Designing an antibody Fv against a putative snRNP Sm-like protein

How do you cover a protein surface that offers oily side chains, charged groups and exposed backbone all within a small area? Burying hydrocarbon generally pays, but a polar group that loses its water needs a new partner. That is the problem posed by our target, a putative snRNP Sm-like protein, at a site where helix, strand and loop meet.

Here is the target sequence: MDQARPLDALNRGRDKRVIIDLKNSKQFIGTLKAFDIHINTVLEDAEERVDGEAKRKLGTVFIRGDTIVSISLEK

And here is the starting Fv, with its VH and VL chains: VH: QITLKESGPTLVKPTQTLTLTCTFSGFSLENLLVAVSWIRQPPGKALEWLALILGEFGSDNNPSLKSRLTVTKDTSKNQVVLTMTNMDPVDTATYYCAREHLRLGFDYWGQGTLVTVSS VL: DIQMTQSPSSLSTSVGDRVTITCRASQGISSYLAWYQQKPGKAPKLLIYEASTLQSGVASRFSGSGSGTDFTFTISSLQPEDVATYFCQQFAEEPLTFGQGTKLEIK

Predicted starting complex, target first:
């Protein structure tokens, strides 16, 4: 599927486990399933962390792109 | 605070190889949302994008420059290195490294370094 | 490659005037367009991204509009510090390409 250039970089992380850091210092870890041109992001099997500690297991999570500071691969 | 700075020779003879280093701070190339690009501007002319590096995912070069360009990184030193072979006087330009954010474009730039190619 | 054509190439006007600069892409780029300001001897500064969104810390007199192939950059009331060259840039596909620039001066 042909996607605009900003999305091509994120496609390399599709279906991989990622760590998403938010502006409010919350962190989500989950499987990167979908994203759009604004970097709005859908994670599956997501876990919310606060201060490095797991707080909640979430199934599928939608995260607004304007709240995201970084997206990194979990190793 | 996000910064980038170019370093390397300012005078190069025709046919020689140019090596420029971009040293950056305040961000990590492990972030999938950012890349570092090399961009040049000949005196009085438009900016020309040369290449980028996407952290762990490799590099892409401007096809108009084909195999003349190599971009590598050293993540431990927060450095990106541009190598450009077979320099010619038409390659005289100010060379910038810049951070690209995939949503924003080039939001942080180095100060640039003028590279003059002459015999 | 996507060609970016700016108009006008130069413009001379008075403090307080409205300034309009246009940029046309040779093929559709949706809203993947940025506007930069560049002063002599300096690196470009990002003003507007995604065609119309103002970068943090940029004065509200700057604005942008458009999508597809036709884009407009506006300074609502020109200030002395706005003397610069302005560039559009598409980031829809590689190679990334820039407009030729519009040199803005004050009479």
């Amino acid at each position: 599927m042909d996607q605009a250039r900003p999305l091509d970089a994120l496609n390399r992380g599709r279906d991989k486990r990622v760590i998403i850091d938010l502006k409010n210092s919350k962190q989500f870890i989950g499987t990167l399933k979908a994203f759009d041109i604004h970097i709005n992001t859908v994670l599956e099997d997501a876990e919310e962390r606060v201060d490095g500690e797991a707080k909640r297991k979430l199934g599928t999570v939608f995260i607004r792109g304007d709240t995201i500071v970084s997206i990194s691969l979990e190793k | 605070q996000i910064t980038l700075k170019e370093s390397g020779p300012t005078l190069v003879k025709p046919t020689q190889t140019l090596t420029l280093t971009c040293t950056f701070s305040g961000f990590s190339l492990e972030n999938l949302l950012v890349a570092v690009s090399w961009i040049r501007q000949p005196p009085g002319k438009a900016l020309e994008w040369l290449a980028l590096i996407l952290g762990e995912f490799g590099s892409d070069n401007n096809p108009s420059l084909k195999s003349r360009l190599t971009v590598t990184k050293d993540t431990s030193k927060n450095q990106v290195v541009l190598t450009m072979t077979n320099m010619d006087p038409v390659d005289t330009a100010t060379y910038y490294c810049a951070r690209e954010h995939l949503r924003l474009g080039f939001d942080y730039w180095g100060q640039g370094t003028l590279v003059t190619v002459s015999s | 490659d996507i060609q970016m054509t700016q108009s006008p190439s130069s413009l001379s006007t008075s403090v307080g005037d409205r300034v309009t600069i246009t940029c046309r892409a040779s093929q559709g780029i949706s809203s993947y367009l940025a506007w930069y300001q560049q002063k002599p001897g300096k690196a470009p500064k990002l003003l507007i991204y995604e065609a119309s969104t103002l970068q943090s810390g940029v004065a509200s007199r700057f604005s942008g509009s458009g999508s597809g192939t036709d884009f407009t950059f506006t300074i609502s009331s020109l200030q002395p510090e706005d003397v610069a060259t302005y560039f559009c840039q598409q980031f829809a596909e590689e190679p990334l390409t820039f407009g030729q620039g519009t040199k803005l001066e004050i009479k």

The structures and outcomes here are computed rather than measured, with each effect on binding inferred from a predicted complex and a rating of its interface. Numbering runs sequentially along each chain and follows no antibody scheme. Each variant is built on the running best, at first the starting design, and its replacements are carried forward only if predicted affinity rises.

We begin with VL A92L, in CDR-L3. The alanine's backbone forms a hydrogen bond with the backbone of target Arg5. Predicted affinity is far lower with leucine, and the variant has no reliable placement on the target. Leucine has the same backbone groups to offer, so its larger side chain may be keeping the loop from settling against Arg5.

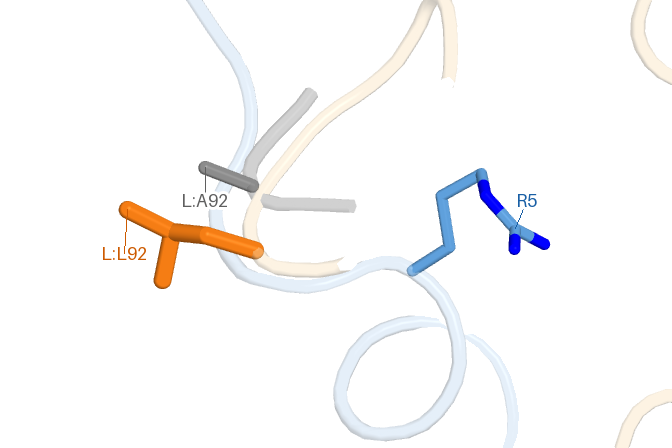
VL A92L beside target Arg5, with the old side chain in gray, the new one in orange and the target in blue. Dashes in these pictures mark polar contacts in a single prediction; the discussion ignores those that don't recur across predictions.

Now take VH R103I, in CDR-H3, where the arginine rests against target Ile39. This variant has much lower predicted affinity, and its pose is uncertain. Pairing two isoleucines sounds reasonable, but a short, branched side chain probably cannot stand in for arginine's long reach and charged tip.

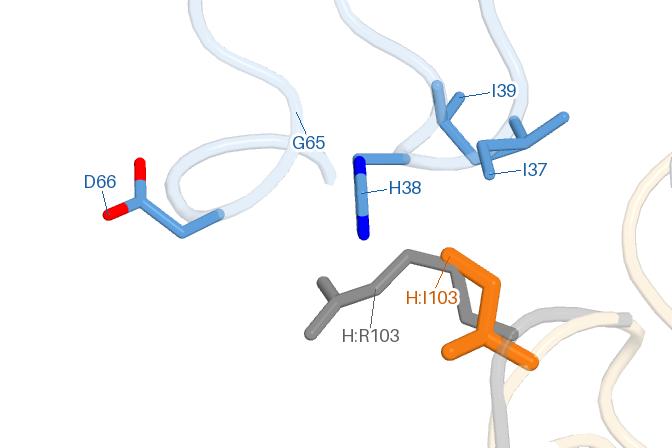
VH R103I with target Ile37, His38, Ile39, Gly65 and Asp66.

VL A92Y puts an aromatic ring on the residue whose backbone pairs with target Arg5. Predicted affinity comes out far lower. There is no trustworthy complex to inspect, though crowding would fit both this result and the leucine.

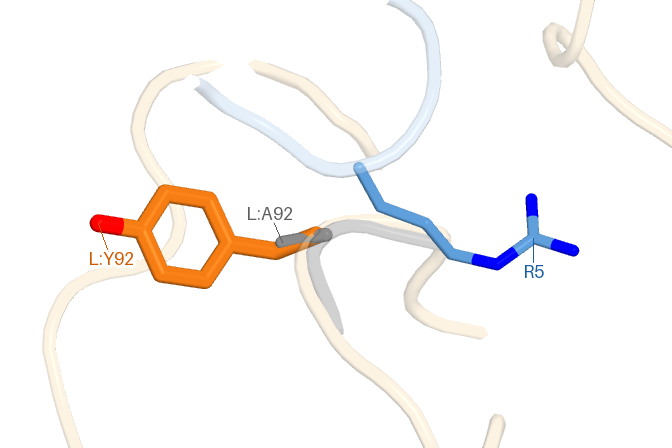
VL A92Y near target Arg5, overlaid on the pose of the running best.

VL A92W gives that same backbone partner of target Arg5 the broad ring system of tryptophan. Again predicted affinity is much lower, with no settled pose. Together these variants suggest that the position has little use for hydrophobic bulk.

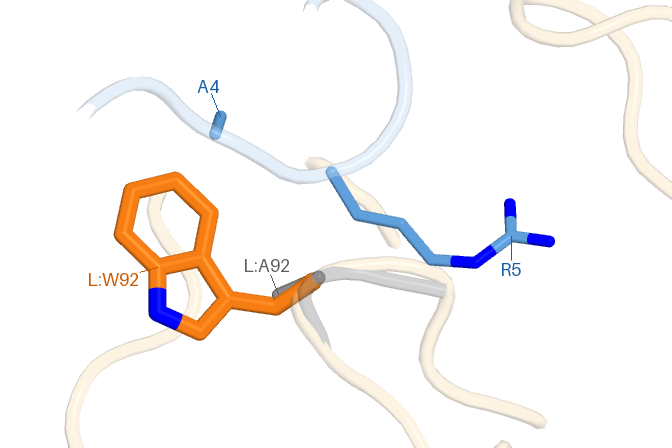
VL A92W near target Ala4 and Arg5, overlaid on the pose of the running best.

The next variant combines VH E30Y in CDR-H1 with VL E50D in CDR-L2. VH Glu30 only grazes target Ile71, Ser72 and Lys75, while VL Glu50 brushes target Ile37 and His38. The pair lowers predicted affinity and leaves the binding geometry unclear. Such faint contacts do not explain the loss, and we cannot assign it to either replacement.

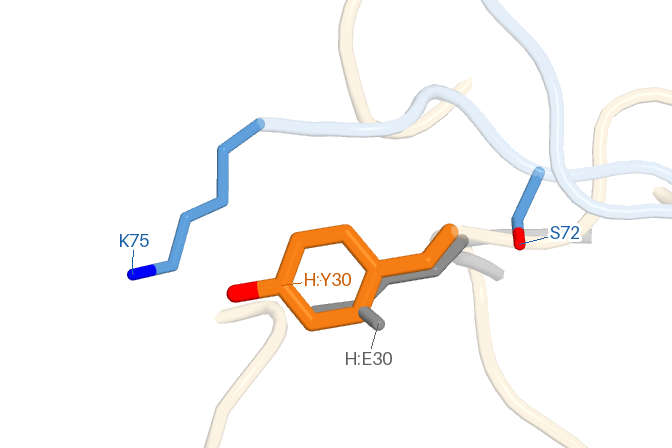
VH E30Y with target Ser72 and Lys75.

Consider VH L32M and F57Q together with VL A92Q and L96W. VH Leu32 lies against target Leu10, Ile71 and Leu73 and pairs its backbone with that of Ile71, and VH Phe57 contacts target Arg12 and Leu73. VL Ala92 and Leu96 both meet target Arg5, one by hydrogen bonding and the other by packing. The result is a far lower predicted affinity. With so many contacts exposed to change and no dependable structure, the cause stays open.

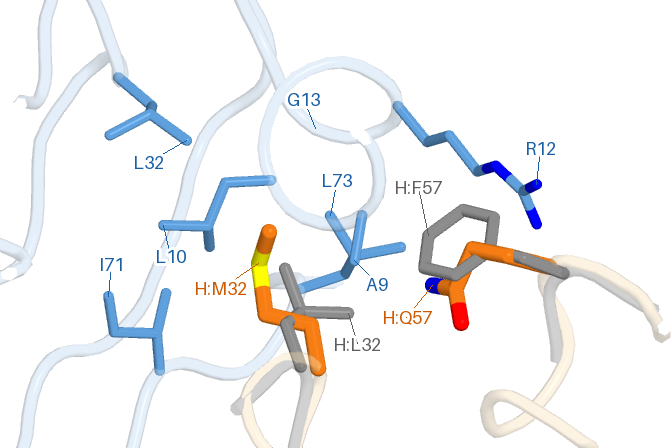
VH F57Q and L32M, overlaid on the pose of the running best, among target residues including Leu10, Arg12, Ile71 and Leu73.

VH F57Y, in CDR-H2, adds just a hydroxyl to the ring that touches target Arg12 and Leu73. Predicted affinity is lower, and the new contacts cannot be read with confidence. Perhaps there is little room for a longer side chain here.

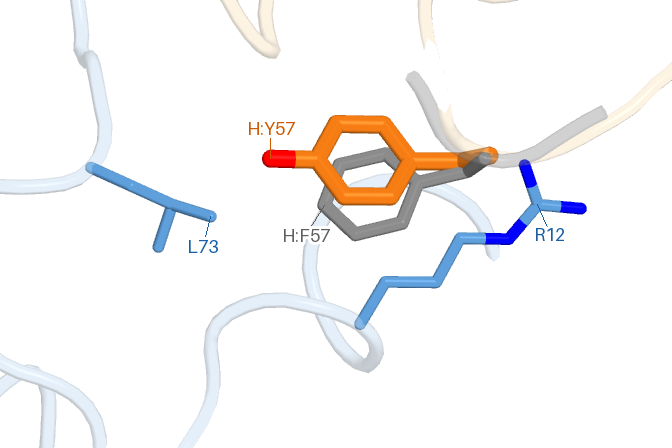
VH F57Y with target Arg12 and Leu73.

Another variant brings together VH G58I and D60F with VL Y32R and E94D. VH Gly58 has no consistent target contact, and VH Asp60 just reaches target Arg12. VL Tyr32 covers target Ala4, Pro6 and Ile37, while VL Glu94 makes a salt bridge with target Arg5. This combination has lower predicted affinity and no clear pose. Losing the tyrosine's packing could contribute, but so could any of the other changes.

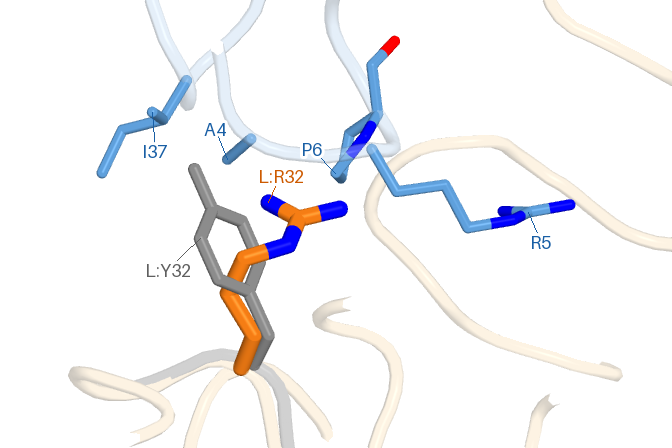
VL Y32R near target Ala4, Arg5, Pro6 and Ile37, overlaid on the pose of the running best.

VH N31Q and F57W each enlarge a side chain while keeping its character. VH Asn31 sits against target Ser70 and hydrogen bonds to the backbone of target Ile71, and VH Phe57 leans on target Arg12 and Leu73. Predicted affinity ends up much lower, without a credible complex. The longer amide might overshoot its partner, or the larger ring might crowd its neighbours.

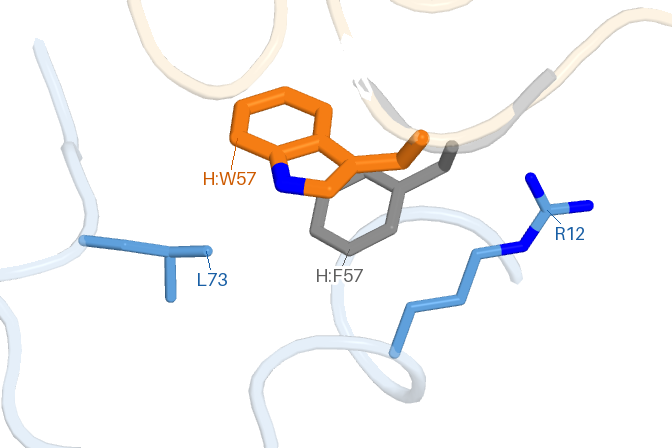
VH F57W near target Arg12 and Leu73, overlaid on the pose of the running best.

Back in CDR-L3, VL F91L replaces a ring that rests on target Pro6. Leucine gives a far lower predicted affinity, and the Fv finds no definite position. Aromatic faces often pack well against proline, so shape may matter more here than oiliness.

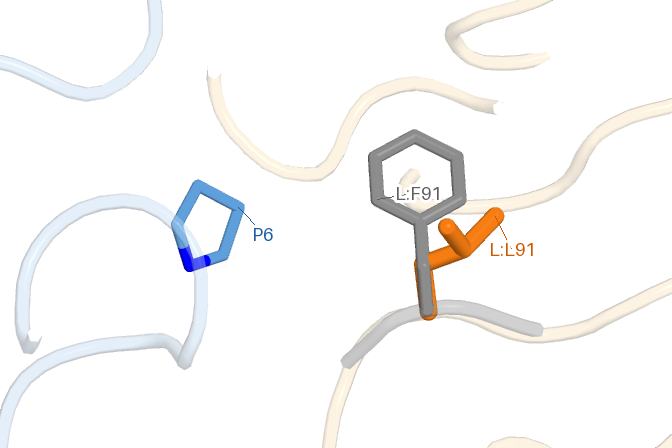
VL F91L near target Pro6, overlaid on the pose of the running best.

VH L102M changes a CDR-H3 leucine that only skims target Arg5, Pro6 and Ala9. Here predicted affinity is much lower, and the pose is unresolved. Those light contacts hardly account for so large an effect; possibly the branched leucine helps hold the loop in shape.

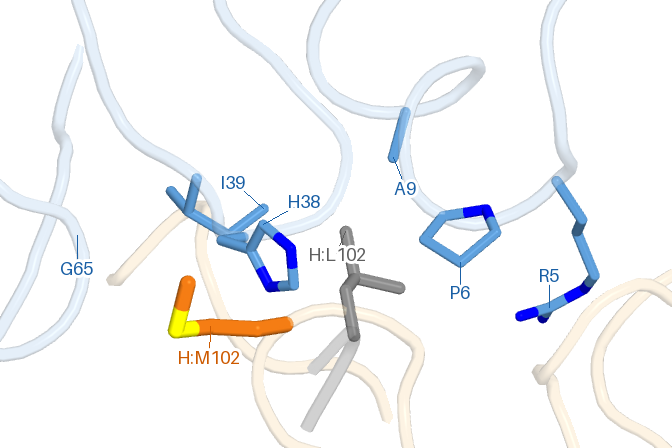
VH L102M, overlaid on the pose of the running best, among target residues including Arg5, Pro6 and Ala9.

VL F91M offers target Pro6 a flexible, sulfur-containing chain in place of the phenyl ring it touches. Predicted affinity is far lower than for the running best. We have no reliable contacts to examine, but as with leucine, the missing flat ring is a plausible cause.

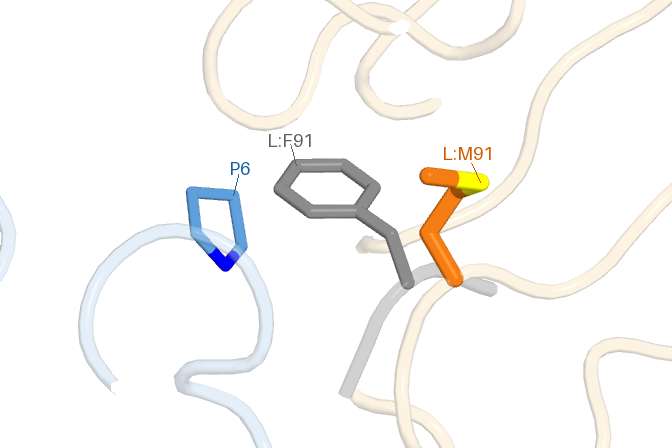
VL F91M with target Pro6.

VL E94Y, in the same loop, exchanges the glutamate that forms a salt bridge with target Arg5 for a neutral aromatic residue. Predicted affinity is higher, and this variant becomes the running best. VL Tyr94 lies against target Arg5 and Pro6, and its backbone hydrogen bonds to that of target Ala4. An exposed salt bridge competes with water, so the packing and backbone bond are probably worth more than the charge pair.

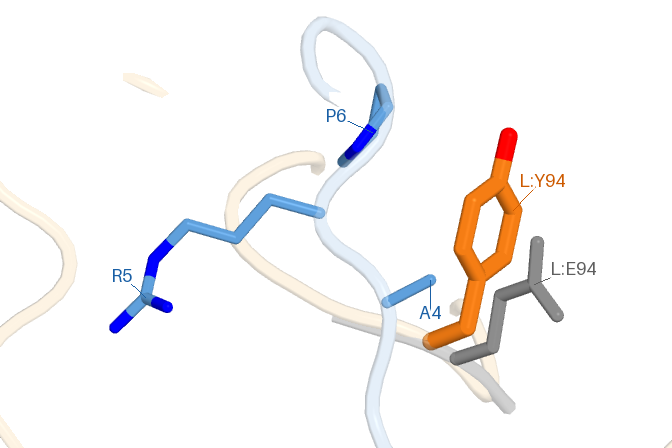
VL E94Y with target Ala4, Arg5 and Pro6.

On that background come VH L33I and R103P. VH Leu33 nestles among target Leu10, Ile39 and Ile71, and VH Arg103 now touches target His38 as well as Ile39. Together the replacements give a much lower predicted affinity and no convincing pose. Isoleucine branches closer to the backbone, and proline constrains the loop while removing arginine's reach, so either might spoil the fit.

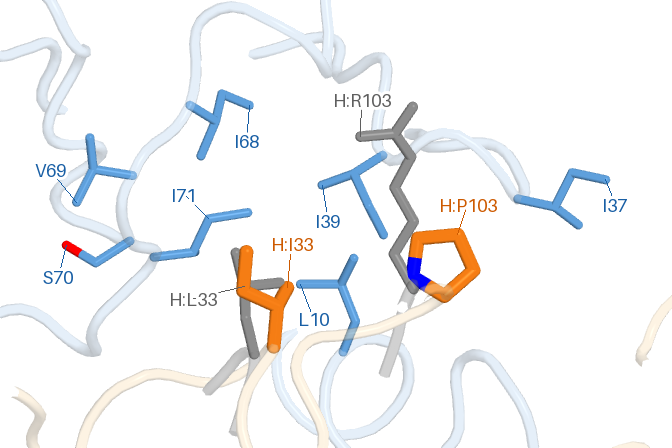
VH L33I and R103P among target residues including Leu10, Ile37, Ile39 and Ile71.

VH E30D and F57A shorten two side chains. VH Glu30 makes only glancing contact with target Ile71 and Ser72, while VH Phe57 at this point packs against target Arg12 and has a backbone hydrogen bond to it. The pair gives a higher predicted affinity, and both replacements join VL Tyr94 in the running best. VH Asp30 remains peripheral, and VH Ala57 still touches Arg12. The new contacts appear elsewhere: VH Asn31 hydrogen bonds to the backbone of target Val69, and VH Leu32 gains both packing and a backbone hydrogen bond with target Arg12. Removing the ring may let that arginine settle against CDR-H1, although neither replacement is tested alone.

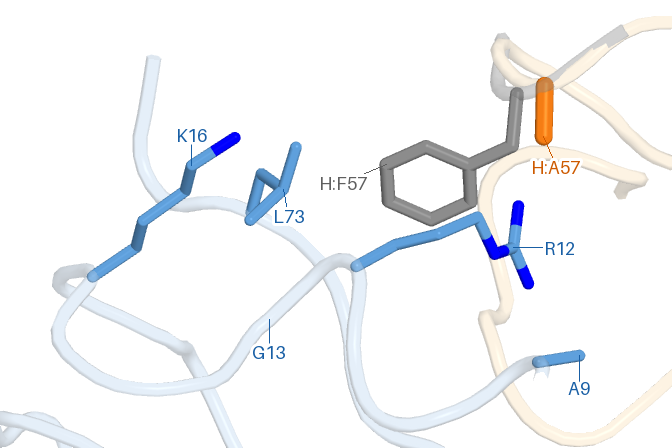
VH F57A with target Ala9, Arg12, Gly13, Lys16 and Leu73.

Next we have VH D30L, N31W, L33W and D60Y. VH Asp30 grazes target Ile71 and Ser72, and VH Asn31 bonds to the target backbone at Val69 and Ile71 while touching Ser70. VH Leu33 contacts target Leu10, Ile39, Ser70 and Ile71, and VH Asp60 sits on target Met1, near the like charge of target Asp2. Predicted affinity is far lower, and the complex is poorly defined. A likely reading is that two tryptophans cannot fit along the target strand, outweighing any relief of charge repulsion, but the individual effects are unknown.

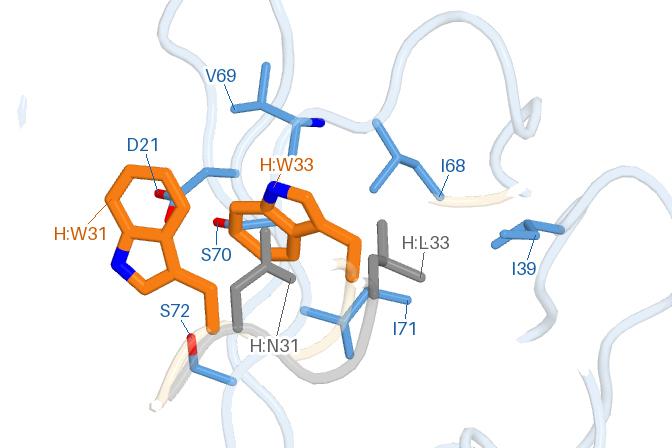
VH L33W and N31W, overlaid on the pose of the running best, among target residues including Ile39, Val69, Ser70 and Ile71.

Now combine VH D30E and L54W with VL F91H and A92D. VH Asp30 lies at the fringe near target Ile71 and Ser72, and VH Leu54 rests on target Ala9 and Arg12. In this running best, VL Phe91 only brushes target Pro6, and VL Ala92 scarcely meets target Arg5 and Pro6. Predicted affinity moves higher, and all four replacements are carried forward.

The restored VH Glu30 forms a salt bridge with target Lys75, which it does not do in the starting design, and VH Trp54 covers target Ala9 and Arg12. VL His91 and Asp92 remain in light contact. Meanwhile VH Leu33 loses its packing with target Ile39 and Ser70, and VH Ala57 lets go of target Arg12. The salt bridge and broader ring may outweigh these losses, though no single replacement can take the credit. Notice that histidine keeps a flat ring at VL 91, and aspartate is smaller than the other replacements at VL 92, which may be why they are tolerated.

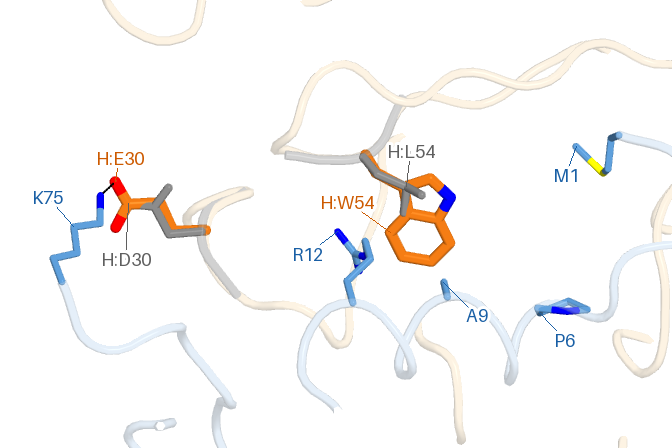
VH L54W and D30E with target Met1, Pro6, Ala9, Arg12 and Lys75.

VH L32M, this time alone, alters the leucine that packs among target Leu10, Arg12, Ile71 and Leu73 and makes backbone hydrogen bonds with Arg12 and Ile71. With methionine, predicted affinity is lower, so leucine stays. VH Met32 keeps the contacts with target Leu10, Ile71 and Leu73 and adds Gly13 and Ser72, while VH Leu33 regains target Ser70. Both interactions with target Arg12 disappear, however, and the extra packing apparently does not repay that loss.

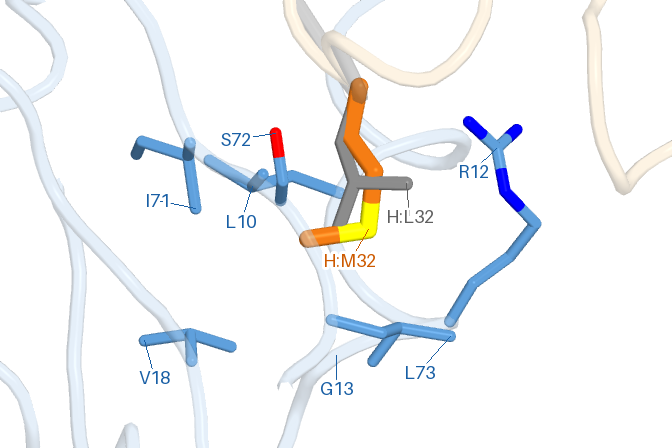
VH L32M among target residues including Leu10, Arg12, Gly13, Ile71, Ser72 and Leu73.

The best design overall therefore differs from the start by VH L54W and F57A and VL F91H, A92D and E94Y. Its predicted affinity is far higher than that of the starting design, and its interface is modelled with confidence.

Its sequence is: VH: QITLKESGPTLVKPTQTLTLTCTFSGFSLENLLVAVSWIRQPPGKALEWLALIWGEAGSDNNPSLKSRLTVTKDTSKNQVVLTMTNMDPVDTATYYCAREHLRLGFDYWGQGTLVTVSS VL: DIQMTQSPSSLSTSVGDRVTITCRASQGISSYLAWYQQKPGKAPKLLIYEASTLQSGVASRFSGSGSGTDFTFTISSLQPEDVATYFCQQHDEYPLTFGQGTKLEIK

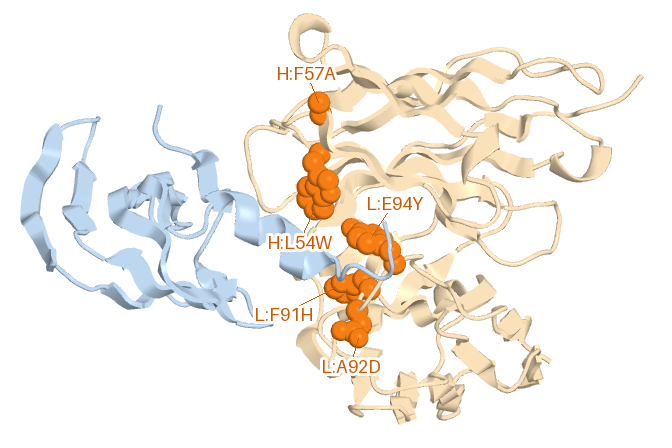
The whole final complex, with the target in pale blue, the binder in pale orange and the side chains that differ from the start as orange spheres.

So what does this target want from a binder? Along the target strand from Val69 to Leu73, the predictions favor a CDR-H1 that combines backbone hydrogen bonds with close hydrophobic packing. That means a short amide, asparagine, at VH 31, and leucines at VH 32 and 33 against target Leu10 and Ile71, with the first also engaging target Arg12. Nearby they favor, as a combination, glutamate at VH 30 reaching target Lys75, tryptophan at VH 54 over target Ala9 and Arg12, and a small residue at VH 57.

Around target Arg5 and Pro6, they favor tyrosine at VL 94, the one gain traced to a single replacement, along with a flat ring at VL 91, a compact residue at VL 92 and leucine at VH 102. The target stretch from Ile37 to Ile39 is met by VL Tyr32, VL Glu50 and the long side chain of VH Arg103.

The predictions argue against hydrophobic bulk at VL 92, non-aromatic chains at VL 91, a larger ring at VH 57 and isoleucine at VH 103. They also disfavor methionine for leucine at VH 32 or 102, which suggests that on this surface a hydrophobic side chain needs a matching shape as well.